Nanobody design against a DUF6292 domain-containing protein

The surface this nanobody covers is a patch of strands and adjoining loops, where acidic side chains lie among hydrophobic ones. It belongs to a DUF6292 domain-containing protein from Pseudonocardiaceae. All structures and binding effects described here are computed, not measured.

Target sequence: MSGLIDTDLEFWFQRGLRAYLGEVARALGFGLESCTVDVDVPVSAYLAVDWRLRRFPERDVALLWDEVHGWAVAVEAACGEEMIVLSYLGGEDILPPPREVVRFLAALRAGTREPDRPGSPVLRRAGRHQELLPLLPAR

Starting nanobody: QLQLVESGGGLVQAGGSMRLSCAASGTISNRAIGWHRQAPGKQRELVAKIFEDYTYIDDSVKGRFTISRDNTKNTVYLQMNSLKVEDTAVYYCAAKPTFFSRYQYWGQGTQVTVSS

Structure prediction before any mutation:
């Protein structure tokens, strides 16, 4: 059991991930209070969006991210505790530049990108957060 | 509302094997699914977890238990080998909602009893 090294790794990974998510939130015009991070395996995040899509005027919108599937835009299901994914950003980059996430959300808002049949893209395997650390903002 | 139903429990001799199944009423391919157990007088504990191709097995059962799933059947399996008396417990299947919080969907449990 490599507890000490794993502890340091997880600490820096979490700091970097929160910094990256903060950059995305800021780029979208949201505060950090809109962001929730679940530090587990899989690592995931939820960013609350403070406006709604024209096609789903009665549902809250969120950006979701997880370490396997990347970014997605979702709406809240009628039952209240589930999210319905409308589209995944896709591509090969699990931690794309914040501007790419902004463009993705803006396209869905403007209707220039349509919700599609969401297959969950698999961009990497869950865990092994050491692989993600070099991709995160430097401290 | 996701519903989970466990099956496969029962009585087994120490050293034996048993496979538990957790059938879900809906798609599980993008959810973390875990097997938990609660022995008499003890707190419920996570035994195994699966998310995509990632699996976690608790140290107390590592090498003896494995977890797998079949997304076409919306079913998760716990294969338990080399069972010991201390594995006696009610085994629960649980799932997280899609935005990865605490386990919110729980089955009713299946009893596993290991006799010496």
């Amino acid at each position: 059991m490599s507890g000490l090294i794993d502890t340091d790794l997880e600490f820096w990974f979490q700091r970097g991930l929160r910094a990256y998510l903060g950059e995305v939130a800021r780029a979208l015009g949201f505060g950090l209070e809109s962001c929730t991070v679940d530090v587990d395996v899989p690592v995931s995040a939820y960013l609350a969006v403070d406006w709604r899509l024209r096609r789903f005027p009665e549902r809250d919108v969120a950006l979701l991210w997880d370490e396997v599937h990347g970014w997605a835009v979702a709406v809240e299901a009628a039952c209240g505790e589930e999210m319905i994914v409308l589209s995944y950003l896709g591509g090969e980059d699990i931690l794309p530049p914040p501007r790419e996430v902004v463009r993705f959300l803006a396209a869905l808002r403007a209707g220039t990108r349509e919700p599609d049949r969401p297959g969950s893209p698999v961009l990497r395997r869950a865990g092994r957060h050491q692989e993600l650390l070099p991709l995160l903002p430097a401290r | 509302q996701l519903q989970l139903v466990e099956s496969g429990g029962g009585l087994v001799q120490a050293g034996g094997s048993m496979r538990l199944s957790c059938a879900a009423s809906g798609t599980i391919s993008n959810r973390a699914i875990g097997w938990h157990r609660q022995a008499p007088g003890k707190q419920r504990e996570l035994v195994a977890k699966i998310f995509e191709d990632y699996t976690y097995i608790d140290d107390s059962v590592k090498g003896r238990f494995t977890i797998s799933r079949d997304n076409t059947k919306n079913t998760v399996y716990l294969q338990m080998n080399s069972l010991k008396v201390e594995d006696t417990a009610v085994y629960y299947c649980a799932a997280k909602p899609t935005f990865f919080s605490r386990y919110q969907y729980w089955g009713q449990g299946t009893q596993v009893t290991v006799s010496s």

Numbering runs sequentially along each chain and follows no antibody scheme. At the start, binder Lys49 and Lys96 form salt bridges with target Asp40, Lys96 also pairs with target Asp38, and binder Arg31 pairs with target Glu82. Aromatic residues in the nanobody's CDR2 and CDR3 loops supply much of the packing. Each trial makes replacements in the current lead, initially this starting nanobody, and is compared with it.

Trial 1. What does F51W/D53Q do in CDR2? Binder Phe51 rests against target Pro42, Val68 and His69, while binder Asp53 forms a salt bridge with target Arg125.

Prediction: The pair is predicted to diminish binding and is dropped. No reliable binding pose emerges. Tryptophan may be too bulky for the space phenylalanine fills, but the two replacements cannot be judged separately.

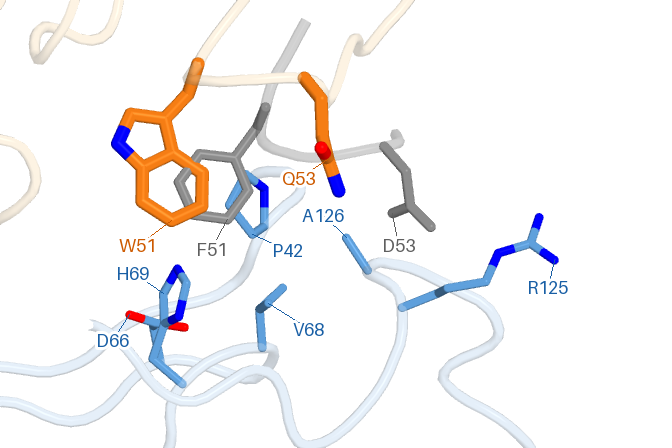
F51W/D53Q near target Pro42, His69 and Arg125, with old side chains gray, new ones orange and target residues blue. In every panel, a dashed line is a polar contact in that particular model; the text counts only contacts that most of the models share.

Trial 2. How does K49V/D53Y fare? Besides its salt bridge, binder Lys49 makes a hydrogen bond to the backbone of target Val41. Binder Asp53 lies against target Arg125.

Prediction: Predicted affinity falls, and the current lead stays. The variant's position on the target is uncertain. Short, uncharged valine can make neither of lysine's polar interactions, which plausibly contributes.

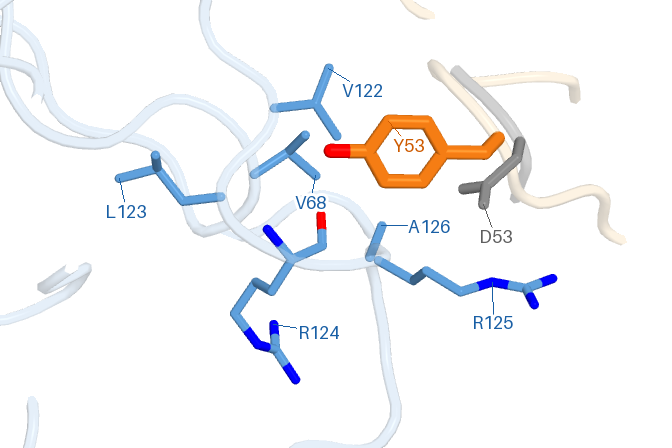
D53Y with target Val122, Arg124 and Arg125.

Trial 3. What follows from E52S/P97Q/F99W? Binder Glu52 hydrogen-bonds to target His69. In CDR3, Pro97 grazes target Glu81 and Glu82, and Phe99 meets target Tyr46, Glu81 and Met83.

Prediction: The combination is predicted to be deleterious and is not kept. With no dependable model of the complex, the loss cannot be traced to any one replacement.

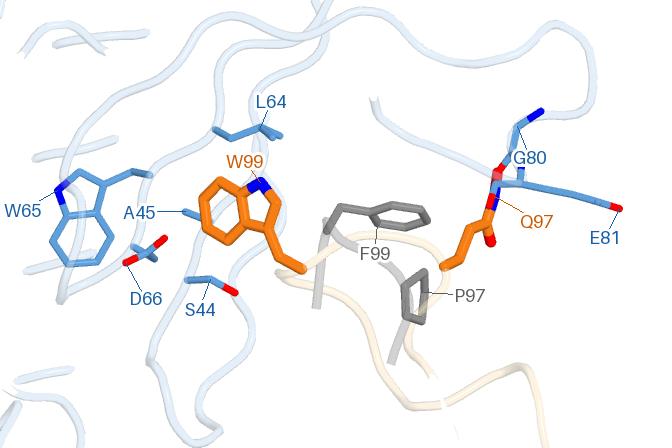
P97Q/F99W beside target Leu64, Asp66 and Glu81.

Trial 4. What about F51L/D53T? It replaces the binder ring that sits against target Pro42, Val68 and His69, along with the charge facing target Arg125.

Prediction: These replacements are predicted to destabilize the complex, so the starting nanobody remains the current lead. No convincing pose is found. Branched leucine may fit this site less well than a flat ring, though threonine could also be responsible.

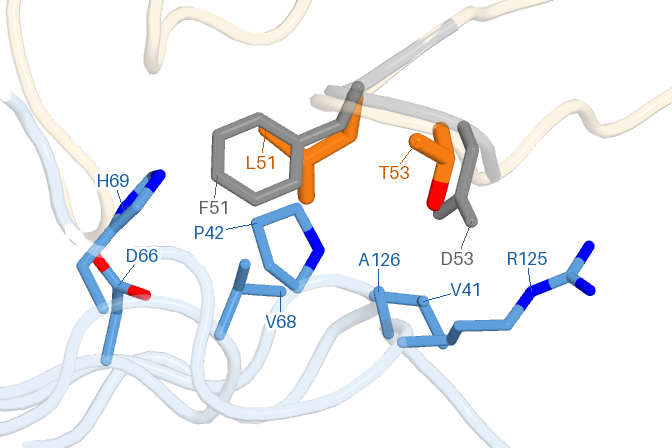
F51L/D53T with target Pro42, Val68, His69 and Arg125.

Trial 5. What happens with F51Y alone? It adds a hydroxyl to the same binder ring, next to target Pro42, Val68 and His69.

Prediction: Predicted affinity rises, and this variant becomes the current lead. Binder Tyr51 keeps target Pro42 and trades the other packing partners for target Ala126. Binder Glu52 stops packing against target His69, and binder Thr98 loses its hydrogen bond to the backbone of target Met83. A more polar ring seems to suit this setting, although the contacts do not clearly explain the gain.

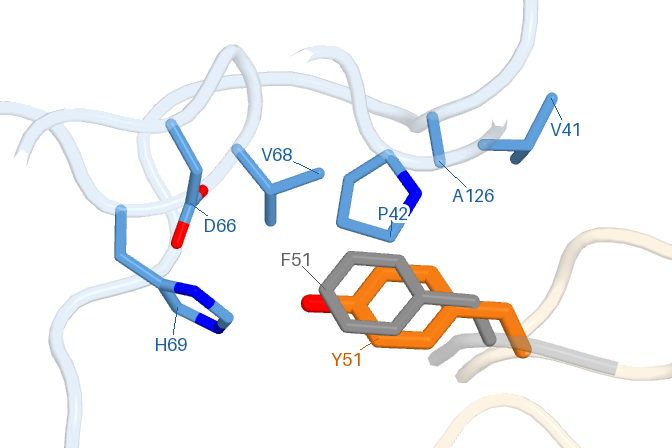
F51Y among target Pro42, Val68, His69 and Ala126.

Trial 6. How does the complex respond to K49H/F99T? Binder Lys49 pairs with target Asp40, and binder Phe99 now lies against target Leu64 and Met83.

Prediction: Predicted affinity falls steeply, and the variant, which has no trustworthy pose, is discarded. Histidine is shorter than lysine and mostly neutral, while threonine offers little hydrophobic surface, so both the salt bridge and the packing probably suffer.

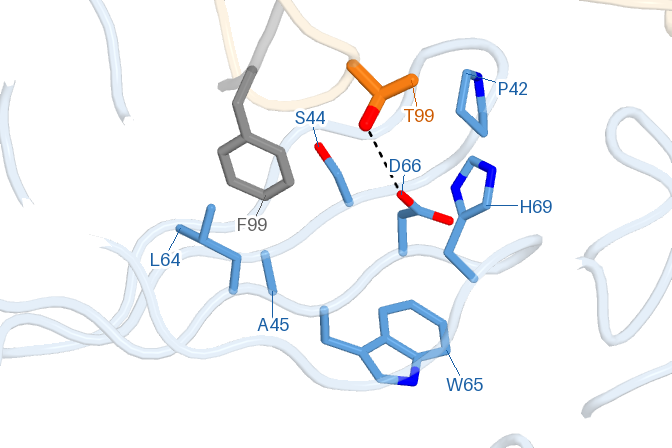
F99T near target Leu64, Trp65 and Asp66.

Trial 7. What is the effect of A32L/E52Y/Y54M? Binder Ala32, in CDR1, only brushes target Val41. Binder Glu52 hydrogen-bonds to target His69, and binder Tyr54 covers target Val41, Ala126 and Gly127.

Prediction: The set is predicted to be strongly deleterious and is left behind. The variant cannot be placed with confidence. Crowding by leucine or loss of the ring at binder position 54 could be the cause, but neither is tested alone here.

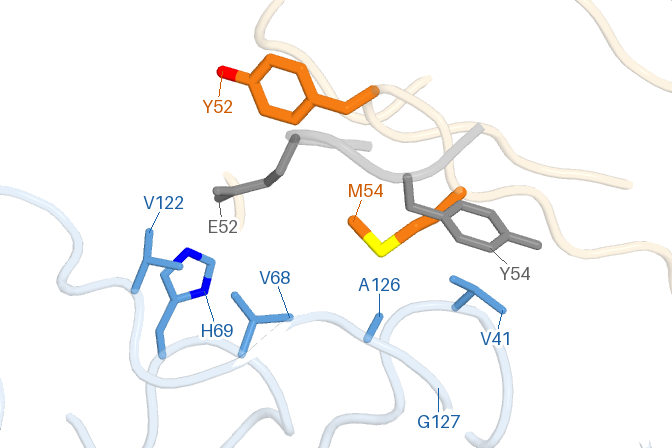
E52Y/Y54M with target Val41, His69 and Ala126.

Trial 8. What does T98P/F99W do in CDR3? Binder Thr98 hydrogen-bonds to target Glu82 through both backbone and side chain, and binder Phe99 contacts target Leu64 and Met83.

Prediction: The pair is predicted to stabilize the complex, and both replacements carry forward. The pose shifts. Binder Pro98 has no persistent contact, while Trp99 keeps target Leu64 and Met83 and also reaches target Val85. Binder Phe100 leaves target Tyr46 and gains target Glu81, whose backbone now hydrogen-bonds with binder Gln104. Binder Asn30 meets target His69. The larger ring may cover the hydrophobic strands better, and proline may stiffen the loop. F99W was also part of trial 3, so the accompanying residues appear to matter.

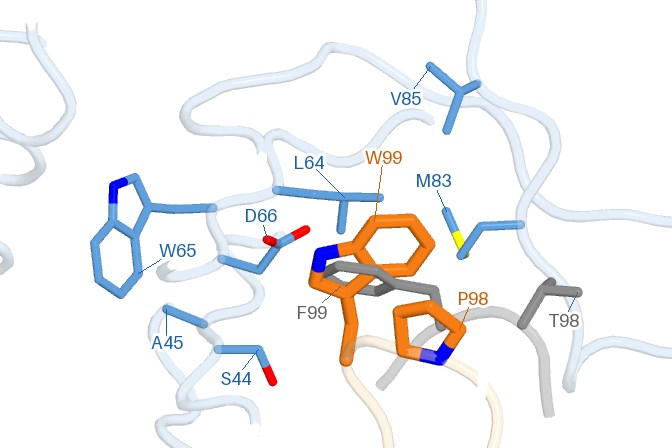
T98P/F99W beside target Leu64, Met83 and Val85.

Trial 9. What comes of Y103K, given that binder Tyr103 has no lasting contact with the target?

Prediction: The replacement is predicted to diminish binding and is not adopted. Binder Lys103 only skims target Glu81, binder Gln104 loses its hold on that residue, and binder Asn30 parts from target His69. The tyrosine may support the shape of CDR3, a role that a positive charge near an acidic loop would not replace.

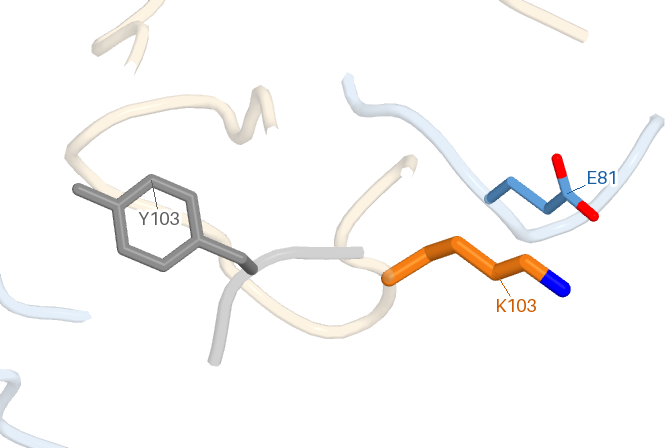
Y103K with target Glu81.

Trial 10. How does Y54N fare? Binder Tyr54 at this point leans on target Val41.

Prediction: Predicted affinity falls, so tyrosine stays. Binder Asn54 still touches target Val41, now joined by binder Tyr51, and binder Glu52 gains a hydrogen bond to the backbone of target Ala126. However, binder Lys49 loses its bond to target Val41, binder Trp99 leaves target Met83, and binder Asn30 leaves target His69. A large ring here probably helps seat the whole nanobody.

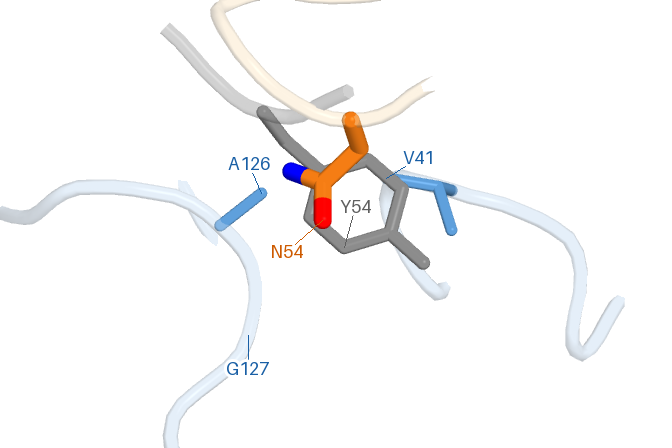
Y54N near target Val41, Ala126 and Gly127.

Trial 11. What happens with I33V/P97Q? Neither Ile33 nor Pro97 of the binder touches the target consistently in the current lead.

Prediction: The pair is predicted to boost binding greatly and enters the current lead. Binder Val33 still has no regular contact, but binder Gln97 settles against target Glu82 and Met83 and hydrogen-bonds to the latter's backbone. Binder Glu52 regains its bond to target His69, and binder Tyr54 returns to target Ala126 and Gly127, while binder Gln104 loses packing with target Glu81. Glutamine's amide reaching the target backbone is the likeliest explanation, though valine may help indirectly. Unlike in trial 3, the glutamine now has Pro98 as its neighbor in the loop.

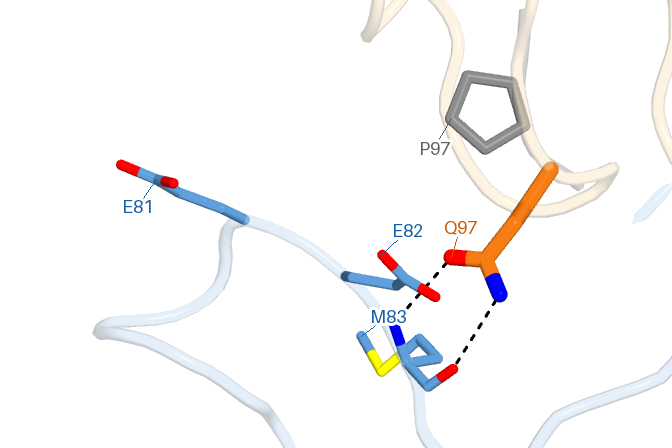
P97Q beside target Glu81, Glu82 and Met83.

Trial 12. What does Y51F/E52Y/Y54W do? Binder Tyr51 contacts target Pro42 and Ala126 and, like binder Glu52, hydrogen-bonds to target His69. Binder Tyr54 spans target Val41, Ala126 and Gly127.

Prediction: Together they are predicted to be beneficial, and all are kept. Binder Phe51 nestles among target Pro42, Val68, His69 and Ala126. Binder Tyr52 preserves the hydrogen bond and adds packing against target Val68, His69 and Val122. Binder Trp54 covers target Val41 and Ala126, and binder Trp99 gains a hydrogen bond to target Asp66. Tyrosine plausibly helps at position 52 by combining a polar tip with a broad nonpolar face. The return to phenylalanine is not isolated, so it does not overturn trial 5.

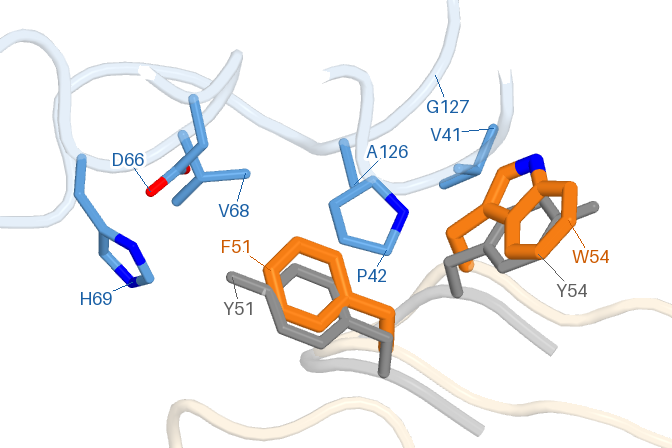
Y51F/Y54W among target Val41, Pro42, His69 and Ala126.

Trial 13. What follows from Y52W/Q104K? Binder Tyr52 sits against target Val68, His69 and Val122, and binder Gln104 hydrogen-bonds to the backbone of target Glu81.

Prediction: Predicted affinity falls sharply, and the current lead stands. Binder Trp52 retains tyrosine's contacts. Binder Lys104 bonds to the backbone of target Cys79 and Gly80 and lies along target Cys79, Glu81 and Glu82. The bond between binder Trp99 and target Asp66 disappears, which may reflect a disturbed fit, but the contacts hardly explain so large a loss.

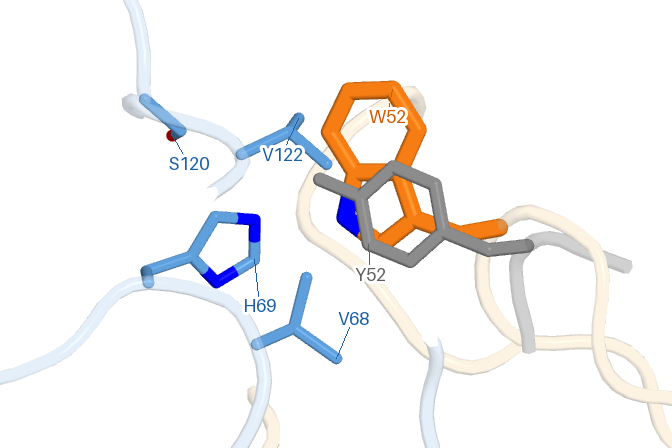
Y52W with target Val68, His69 and Val122.

Trial 14. What is the effect of D53G/W54Y? Binder Asp53 holds its salt bridge with target Arg125, and binder Trp54 rests on target Val41 and Ala126.

Prediction: The pair is predicted to be roughly neutral, leaving the current lead in place. Binder Gly53 scarcely reaches target Arg125, while binder Tyr54 keeps tryptophan's partners. Binder Ala32 picks up target Pro42, and binder Phe51 picks up target Val41. The salt bridge appears dispensable and either ring acceptable, unless the two effects cancel.

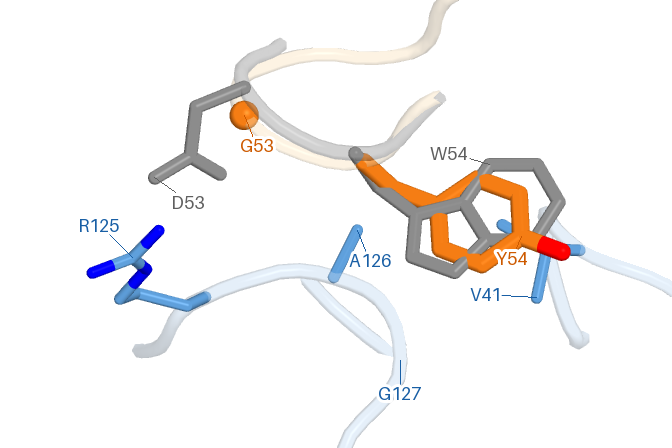
D53G/W54Y near target Val41, Arg125 and Ala126.

Trial 15. How does the complex respond to Y52V/Q104G? It replaces the binder ring facing target Val68, His69 and Val122, and the glutamine bonded to target Glu81.

Prediction: The pair is predicted to destabilize the complex severely and is set aside. Binder Val52 makes only glancing contact with target Val68 and His69, as does binder Gly104 with target Glu81. Binder Trp99 loses its bond to target Asp66. Binder Asp53 gains packing with target Arg125 and binder Gln97 a bond to target Glu82, apparently too little to offset the shortened side chains.

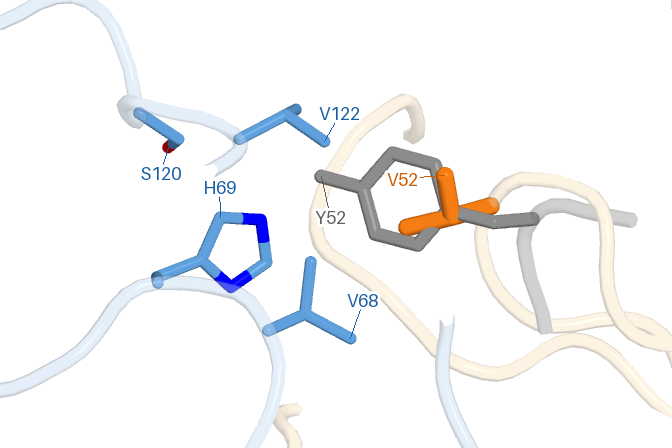
Y52V beside target Val68, His69 and Val122.

Trial 16. What about Y52F/Q97A/F100K? Binder Tyr52 hydrogen-bonds to target His69, binder Gln97 bonds to the backbone of target Met83, and binder Phe100 lies across target Glu81, Glu82 and Met83.

Prediction: The set is predicted to diminish binding greatly and is dropped. No credible pose results. Removing the hydroxyl, the amide and a packing ring could each contribute, and a positive charge introduced near the target's glutamates does not appear to compensate.

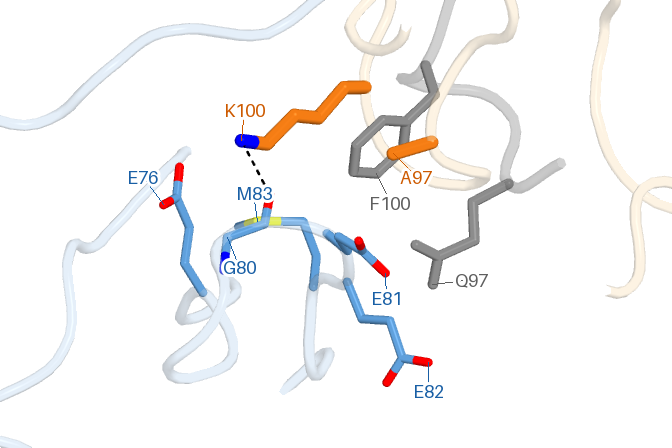
Q97A/F100K with target Glu81, Glu82 and Met83.

Trial 17. What does Y52G/S101I do? Binder Tyr52 covers target Val68, His69 and Val122, whereas binder Ser101 just grazes target Asp38.

Prediction: Predicted affinity falls a long way, and neither replacement is kept. Binder Gly52 has no stable contact, binder Ile101 remains marginal at target Asp38, and binder Trp99 again loses its bond to target Asp66. Removal of the tyrosine is the more likely cause, since glycine leaves its patch uncovered and may loosen CDR2.

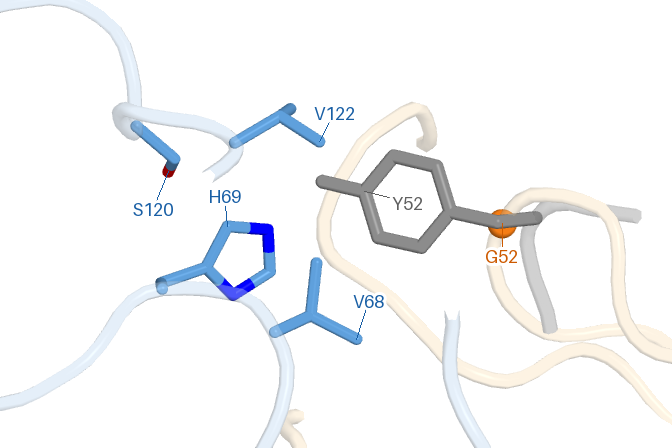
Y52G near target Val68, His69 and Val122.

The best design overall comes from trial 12, and its predicted affinity is far above that of the start. It carries I33V/E52Y/Y54W/P97Q/T98P/F99W, with position 51 back at phenylalanine, and its interface is modelled with confidence.

Final nanobody: QLQLVESGGGLVQAGGSMRLSCAASGTISNRAVGWHRQAPGKQRELVAKIFYDWTYIDDSVKGRFTISRDNTKNTVYLQMNSLKVEDTAVYYCAAKQPWFSRYQYWGQGTQVTVSS

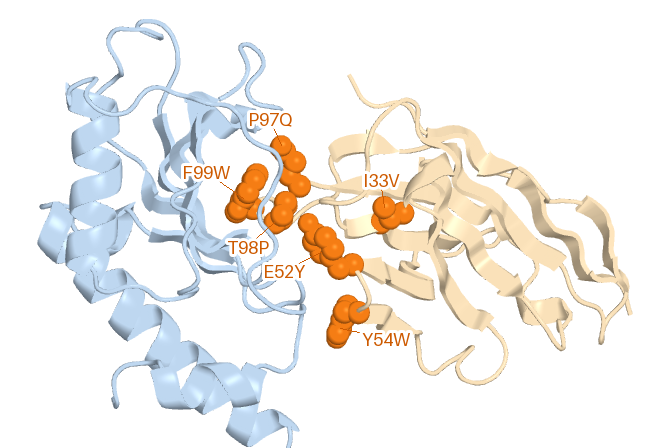
The whole final complex, with the target pale blue, the binder pale orange and side chains that differ from the start as orange spheres.

What does this target want from a binder? In CDR2, the predictions favor a cluster of aromatic rings: phenylalanine or tyrosine at position 51 against target Pro42, tyrosine at 52 against target Val68, His69 and Val122, and tryptophan or tyrosine at 54 over target Val41 and Ala126. In CDR3, they favor Gln97 bonded to the backbone of target Met83, Pro98 against target Pro42 and Asp66, and Phe100 along target Glu81 to Met83. Binder Trp99 covers target Leu64, Met83 and Val85 while hydrogen-bonding to target Asp66. Around this core, binder Arg31 and Lys49 supply positive charges for target Glu82 and Asp40, respectively, and binder Gln104 and Tyr105 add hydrogen bonds. The salt bridge from binder Asp53 seems less important.

The predictions disfavor variants that shrink binder positions 52 or 54, put leucine or tryptophan at 51, give up Lys49, or introduce lysine at 100, 103 or 104, despite the acidic surface nearby. Of these, only Y54N and Y103K are tested alone, so the other cautions are inferred from combinations.